Minibinder design against a FimD/PapC C-terminal domain

The site on this FimD/PapC C-terminal domain-containing protein from Gammaproteobacteria is a patch of β-strands and flanking loops where aromatic and aliphatic side chains lie among serine, threonine, asparagine and glycine. A binder has to cover the nonpolar surface without leaving the polar groups beside it, including those of the backbone, cut off from water and without hydrogen-bond partners.

Target sequence: MSYVDFHVIRTRRVLVDVKDVENKPLPYGASVFDAAGNFVTVVGNKGSVFISDAAESNKLDVQVSGKTICSFPLSLPAQAGTSGLYETADAVCR

Starting design, a helical minibinder of 64 residues: SDEREVIFHYVFEQVLQEVKERGIRDREEIRDLVRDELRRISGNFKESEVDDILFVIMKHLKDQ

Here is the predicted structure of the unmutated complex.
Amino acid sequence: MSYVDFHVIRTRRVLVDVKDVENKPLPYGASVFDAAGNFVTVVGNKGSVFISDAAESNKLDVQVSGKTICSFPLSLPAQAGTSGLYETADAVCR
Amino acid sequence: SDEREVIFHYVFEQVLQEVKERGIRDREEIRDLVRDELRRISGNFKESEVDDILFVIMKHLKDQ
Repeated sequence: MSYVDFHVIRTRRVLVDVKDVENKPLPYGASVFDAAGNFVTVVGNKGSVFISDAAESNKLDVQVSGKTICSFPLSLPAQAGTSGLYETADAVCR
Repeated sequence: SDEREVIFHYVFEQVLQEVKERGIRDREEIRDLVRDELRRISGNFKESEVDDILFVIMKHLKDQ
């Protein structure tokens, strides 16, 4: 494995399985913004949210039609143990 | 599967960046970009995956 491989870039990539407070998936295609208001990604199938450069502590806002419908925190361990190219997490969007 | 969701998001990010940089807005041109990128990454893919990614790209561009 070469030091120029993608996973040596040291970004933390996280696939988050997000549900609302009723344990239902978020709306497909909803927009996800960080605490600074920057667009991050969209909600994929079954509530998945992939964050390609996550911090150890994150707060994500989920928006539909320009309105925040809920938010979820994402906290990662200080040191990632990895068995692949990304980490996984669960979150509840409140 | 988790791999399909990661591929979905990767293709979304790559195509969205390209269409914004090049000013592409034509739905069928964007569809071809999605299909090409998905083919490059996955090899095996369903056309429904192309449609799904295209949908969220077009929705995002409309909402801008």

At the start, binder helix 1 lies across the target from L15 and Y86, over the strands carrying V42 and F50, to F39. Helix 3 meets target Y28, V42 and F39. Each trial alters the working design, the best one found up to that point, and is compared with it. All structures and binding outcomes here are computational estimates, and none has been measured.

Trial 1. The change is D63Q, near the end of helix 3, where the aspartate has no steady contact with the target. Predicted affinity increases, and Q63 enters the working design. The glutamine forms a hydrogen bond with target S31. It is longer than aspartate, uncharged, and able both to donate and to accept hydrogen bonds, which probably makes this strand residue easier to engage.

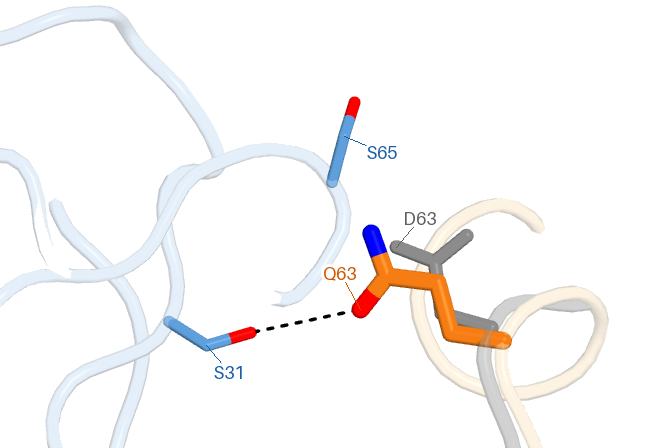
D63Q beside target S31 and S65, with the old side chain in gray, the new one in orange and target residues in blue. Only one of the repeated predictions is pictured each time, with dashes for its possible hydrogen bonds; the text counts only contacts that most of the models share.

Trial 2. F12Q replaces a helix 1 phenylalanine that rests against target F39 and V42. The modelled interface deteriorates sharply, so F12 stays. The variant cannot be placed on the target with confidence, which leaves no new contacts to interpret. A likely explanation is that a flexible, polar amide is a poor substitute for an aromatic ring on this nonpolar patch.

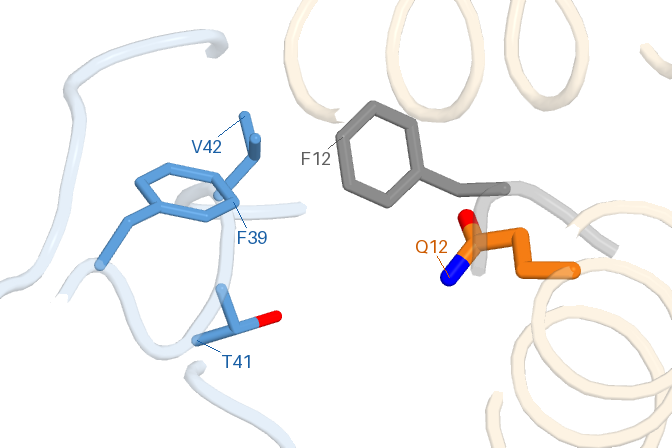
F12Q with target F39, T41 and V42.

Trial 3. Helix 1 receives F8W and E13M together. Binder F8 lies against target Y28 and G44, while E13 only grazes target T41, F50 and S52. The pair is predicted to strengthen binding greatly, and both changes are carried forward. W8 keeps the old contacts, extends to target V42 and hydrogen-bonds to Y28, while M13 settles against target F39. Binder F12 loses F39, but L16 now reaches it, V56 gains target G29, and E5 adds a hydrogen bond to target N45. Tryptophan offers a broader ring with an NH donor, and methionine puts a nonpolar chain in place of a charge near an aromatic residue. Either could help, and their shares cannot be separated.

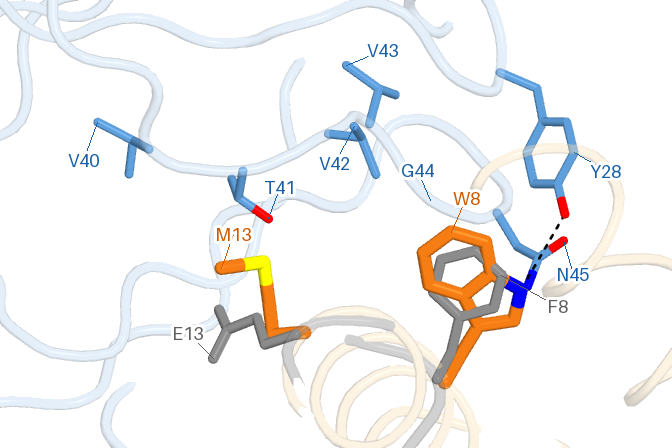
F8W and E13M with target Y28 and the stretch from V40 to N45.

Trial 4. D2S is combined with F12M. At the start of helix 1, D2 touches target L15, and F12 now rests on target V42. Predicted affinity decreases steeply, and neither change is kept. S2 only skims target L15 and Y86, whereas M12 still contacts V42. Binder M13 gains target T41, but the hydrogen bond between binder W8 and target Y28 disappears. Losing the rigid ring at position 12 may unsettle W8, one helical turn away, although the simultaneous change at position 2 prevents a firm assignment.

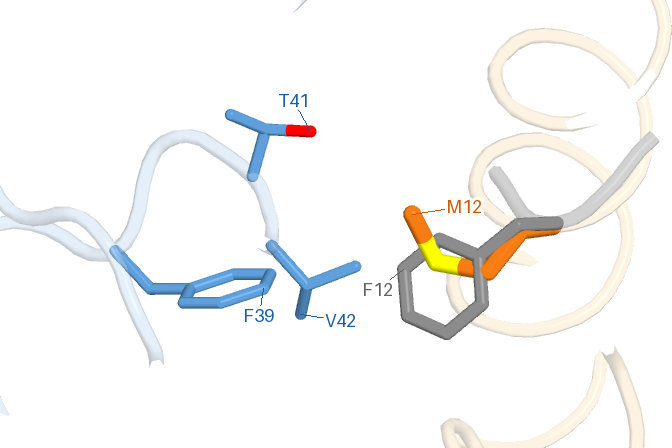
F12M with target F39, T41 and V42.

Trial 5. H9Y alters a helix 1 histidine that hydrogen-bonds to the side chain and backbone of target S48 and sits against V49 and F50. This is predicted to weaken binding severely, and the working design keeps H9. The tyrosine preserves those contacts and adds hydrogen bonds to the target backbone at V42 and G44. Binder E5, however, loses its contact with target L15 and its hydrogen bonds to N45. The longer ring may find its new partners only by shifting the start of the helix, so extra hydrogen bonds at one position need not improve the interface as a whole.

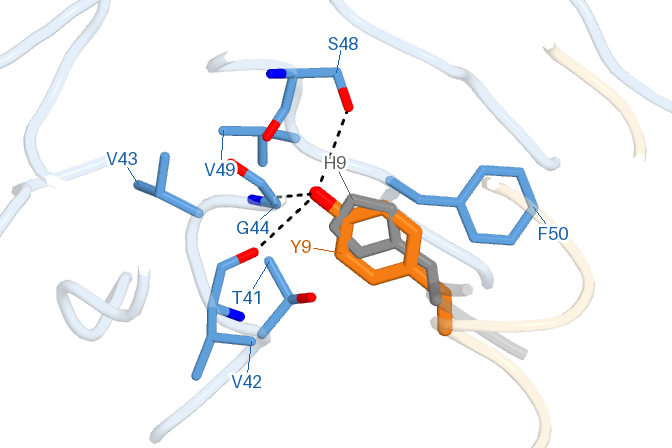
H9Y with target T41 to G44 and S48 to F50.

Trial 6. F12Y adds a hydroxyl to the binder ring that lies on target V42. The modelled interface deteriorates, and the change is dropped. Y12 still touches V42 and binder D2 gains target Y86, so the contacts do not explain the decline. The hydroxyl may be partly shielded from water without finding a partner. Taken with the glutamine and methionine variants, this suggests that position 12 suits a side chain that is both aromatic and wholly nonpolar.

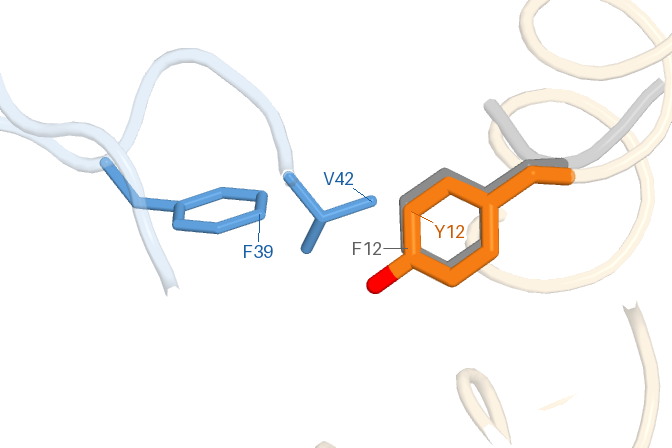
F12Y with target F39 and V42.

Trial 7. In helix 3, V56L replaces a valine nestled against target Y28, G29 and V42. A large decrease in predicted affinity follows, and V56 remains. Leucine keeps Y28 and G29 but loses V42. Target Y28 also loses its hydrogen bonds with binder W8 and the backbone of D52, and binder L16 comes away from target F39. These scattered losses suggest that the longer, differently branched side chain holds the binder off a surface that valine fits closely.

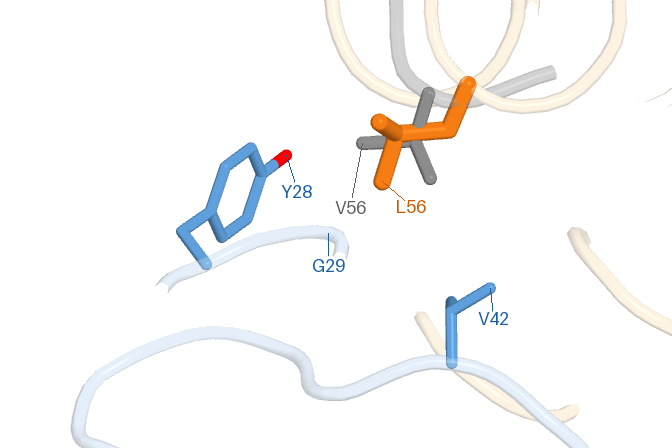
V56L with target Y28, G29 and V42.

Trial 8. The changes are D2K, at the helix 1 position touching target L15, and H60Q, at the helix 3 position touching target F39. The modelled interface improves, and both join the working design. K2 keeps the L15 contact. Q60 retains F39, reaches target V42 and hydrogen-bonds to S31, which is also the partner of binder Q63. Binder W8 gains packing against target N45 and H9 against S48, while E5 gives up its hydrogen bonds to those same residues. A flexible glutamine plausibly suits this border between nonpolar side chains and a serine, but neither change is tested alone, so the gain belongs to the pair.

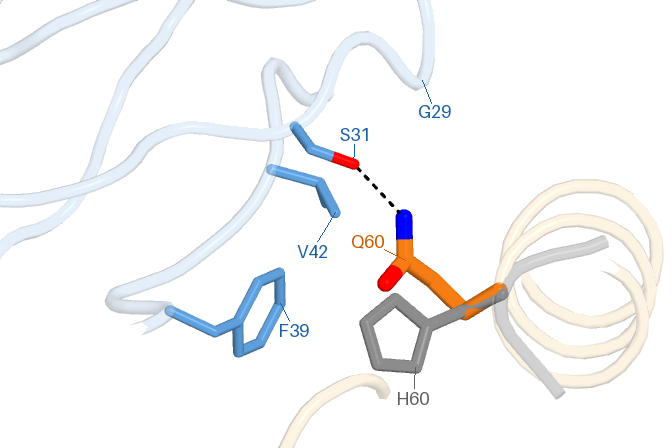
H60Q with target G29, S31, F39 and V42.

Trial 9. E5D and V19A each make a helix 1 side chain smaller. E5 lies against target L15, N45, K46 and S48, and V19 has no lasting contact with the target. Predicted affinity is essentially unchanged, so the working design keeps E5 and V19. D5 touches L15 and S48 but not N45 or K46, A19 stays out of the interface, and binder W8 loses target N45. The lost contacts seem to matter little, unless the two changes offset each other.

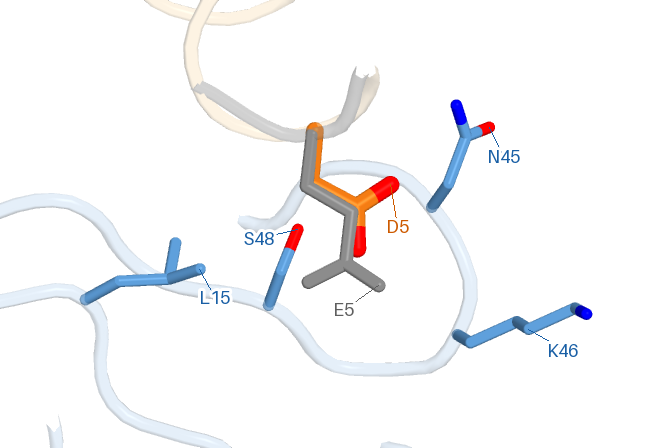
E5D, from the variant that also carries V19A, with target L15, N45, K46 and S48.

Trial 10. E5D is now made alone, shortening the glutamate that touches target L15, N45, K46 and S48. The modelled interface holds steady, and E5 is retained. D5 again keeps only L15 and S48, while packing is lost between binder W8 and target N45 and between binder H9 and target S48. The full reach of glutamate therefore appears dispensable when the negative charge is preserved. The match with trial 9 also suggests that V19A has little effect.

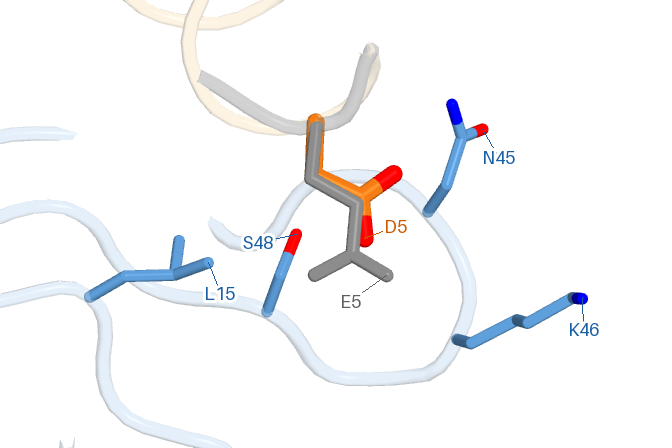
E5D alone, with target L15, N45, K46 and S48.

Trial 11. Y10E in helix 1 is paired with D52N in helix 3. Y10 has no steady target contact, and D52 hydrogen-bonds through its backbone to target Y28. Together they are predicted to weaken binding drastically, and both are discarded. No reliable bound arrangement emerges. Asparagine has the same backbone groups as aspartate, so the earlier contacts offer no direct explanation. Y10 might support the binder's own fold, or the altered charges might be unfavorable, but the trial cannot show which change is responsible.

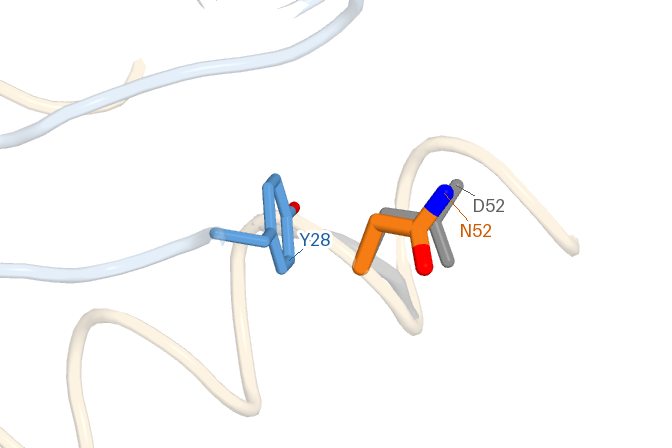
D52N near target Y28, with the variant superimposed on the pose of the earlier design.

Trial 12. F55L exchanges a helix 3 ring that leans on target Y28 for a branched aliphatic side chain. Predicted affinity stays about level, and F55 is kept. L55 makes only marginal contact with Y28. Close ring-to-ring packing thus seems unnecessary here, perhaps because binder W8 and V56 already cover that tyrosine.

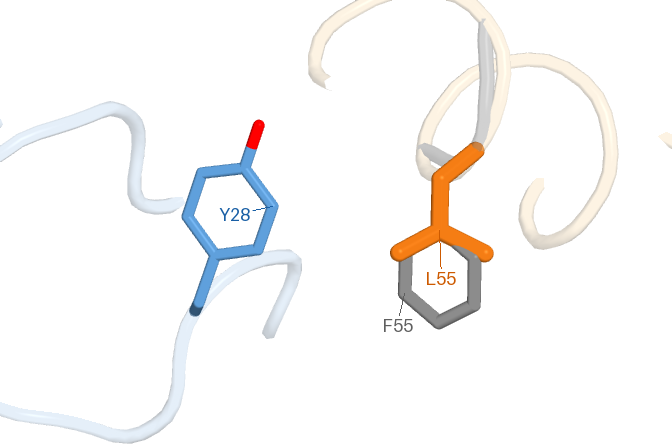
F55L with target Y28.

Trial 13. F55H puts a smaller, polar ring in place of the same phenylalanine against target Y28. The change is predicted to weaken binding and is not adopted. H55 hardly reaches Y28, and binder E5 loses its contact with target N45. Since leucine also lets go of Y28 without a penalty, that loss alone is an unlikely cause. Position 55 may instead prefer a nonpolar side chain, whether for the edge of the interface or for the binder's own packing.

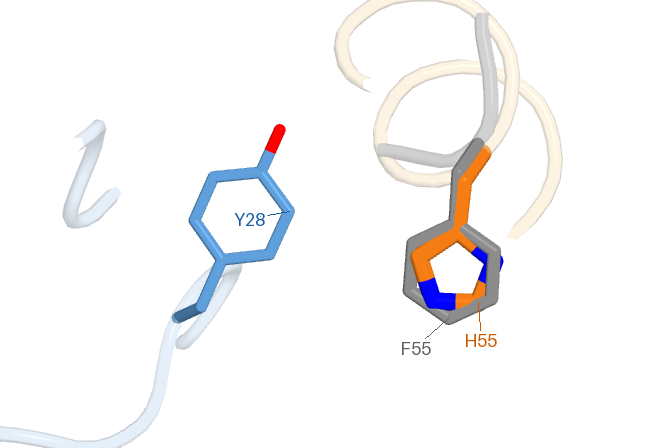
F55H with target Y28.

Trial 14. K59A trims a helix 3 lysine that only brushes target Y28 and G29. There is no appreciable shift in predicted affinity, and K59 stays. A59 has no steady target contact, and the rest of the interface is undisturbed. Neither the length nor the charge of this lysine appears to contribute much.

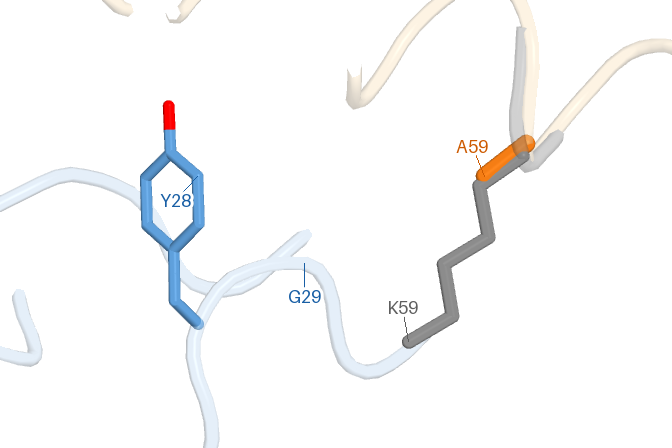
K59A with target Y28 and G29.

Trial 15. K2S replaces the helix 1 lysine lying against target L15. The modelled interface neither improves nor deteriorates noticeably, so K2 remains. S2 trades L15 for a hydrogen bond to target Y86, while binder E5 gains a salt bridge to target K46 and loses N45. These peripheral exchanges may simply balance. The tolerance of serine hints that the changes at positions 12 and 60 matter more in trials 4 and 8, though those are made in different backgrounds.

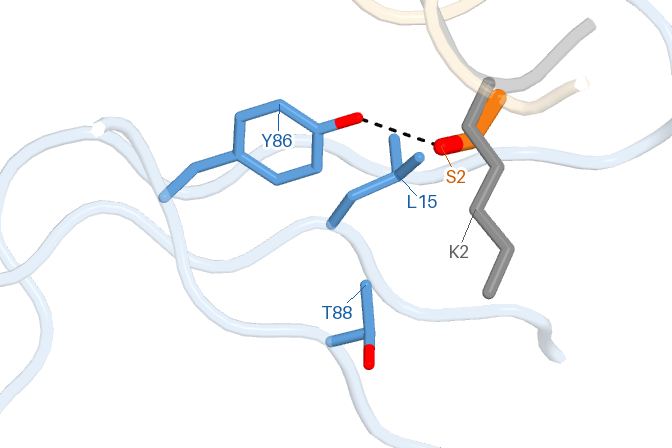
K2S with target L15, Y86 and T88.

Trial 16. E5Q removes the charge from the binder glutamate that contacts target L15, N45, K46 and S48. Predicted affinity decreases, and the working design is left as it is. Q5 keeps L15 and S48 and hydrogen-bonds to the backbone of N45, but it no longer touches K46, and binder W8 loses N45. Aspartate also forfeits those contacts and is tolerated, so the likelier difference is charge. An acid may be attracted to target K46 even without touching it.

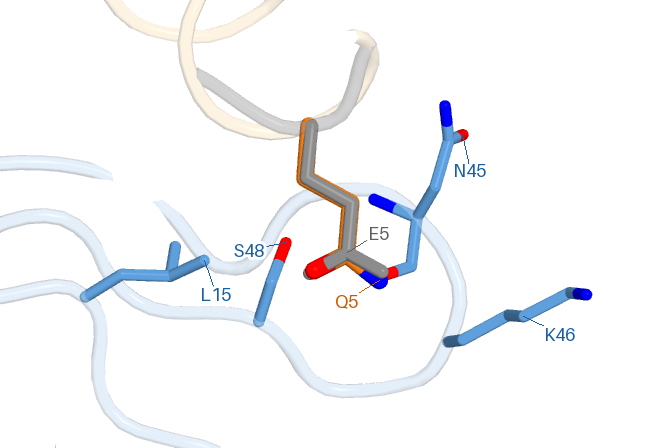
E5Q with target L15, N45, K46 and S48.

Trial 17. E5P substitutes proline for that same glutamate, which sits among target L15, N45, K46 and S48. The modelled interface deteriorates, and E5 is kept. P5 touches only L15, and farther along the helix binder L16 loses target F39. Proline lacks both the negative charge shared by glutamate and aspartate and a backbone NH, so it may give up the attraction to K46 while also distorting the start of helix 1.

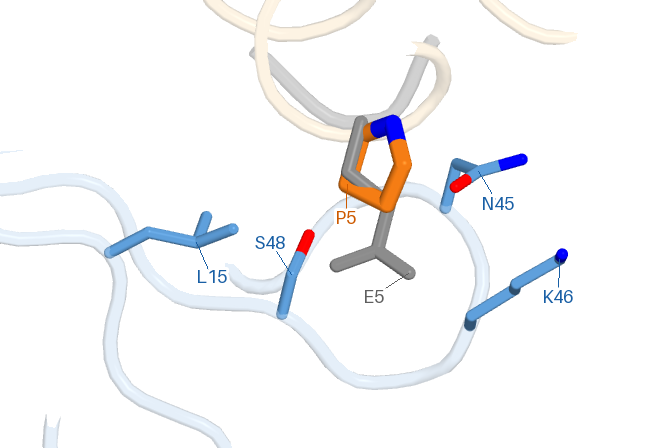
E5P with target L15, N45, K46 and S48.

The best design overall is the one from trial 8, which carries D2K, F8W, E13M, H60Q and D63Q. Its interface is modelled with confidence, and its predicted affinity is far higher than that of the starting design.

Final sequence: SKEREVIWHYVFMQVLQEVKERGIRDREEIRDLVRDELRRISGNFKESEVDDILFVIMKQLKQQ

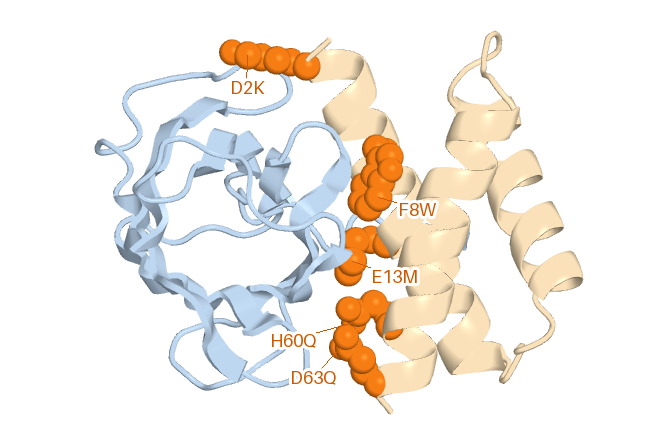
The final complex, with the target in pale blue, the binder in pale orange and the side chains that differ from the start as orange spheres.

Against this target, the predictions favor a closely fitted core built from binder positions 8, 9, 12 and 56. They favor phenylalanine at 12 on target V42, compact valine at 56 against Y28, G29 and V42, and histidine at 9 to hydrogen-bond with S48 while lying on V49 and F50. Tryptophan at 8, which covers and hydrogen-bonds to target Y28, is favored together with methionine at 13. In the final model, binder V6 also covers target L15, F50 and Y86, and L16 covers F39, though neither position is varied.

Around that core, the predictions favor glutamine at 63 for target S31, with a second at 60 supported only alongside K2. They also favor an acid at 5 near target K46 and a nonpolar residue at 55 beside Y28. Positions 2, 19 and 59 tolerate the smaller residues tried in the final background. The changes to avoid are a larger side chain at 9 or 56, added polarity at 12 or 55, loss of the ring at 12, loss of the charge at 5, and the combination of Y10E with D52N.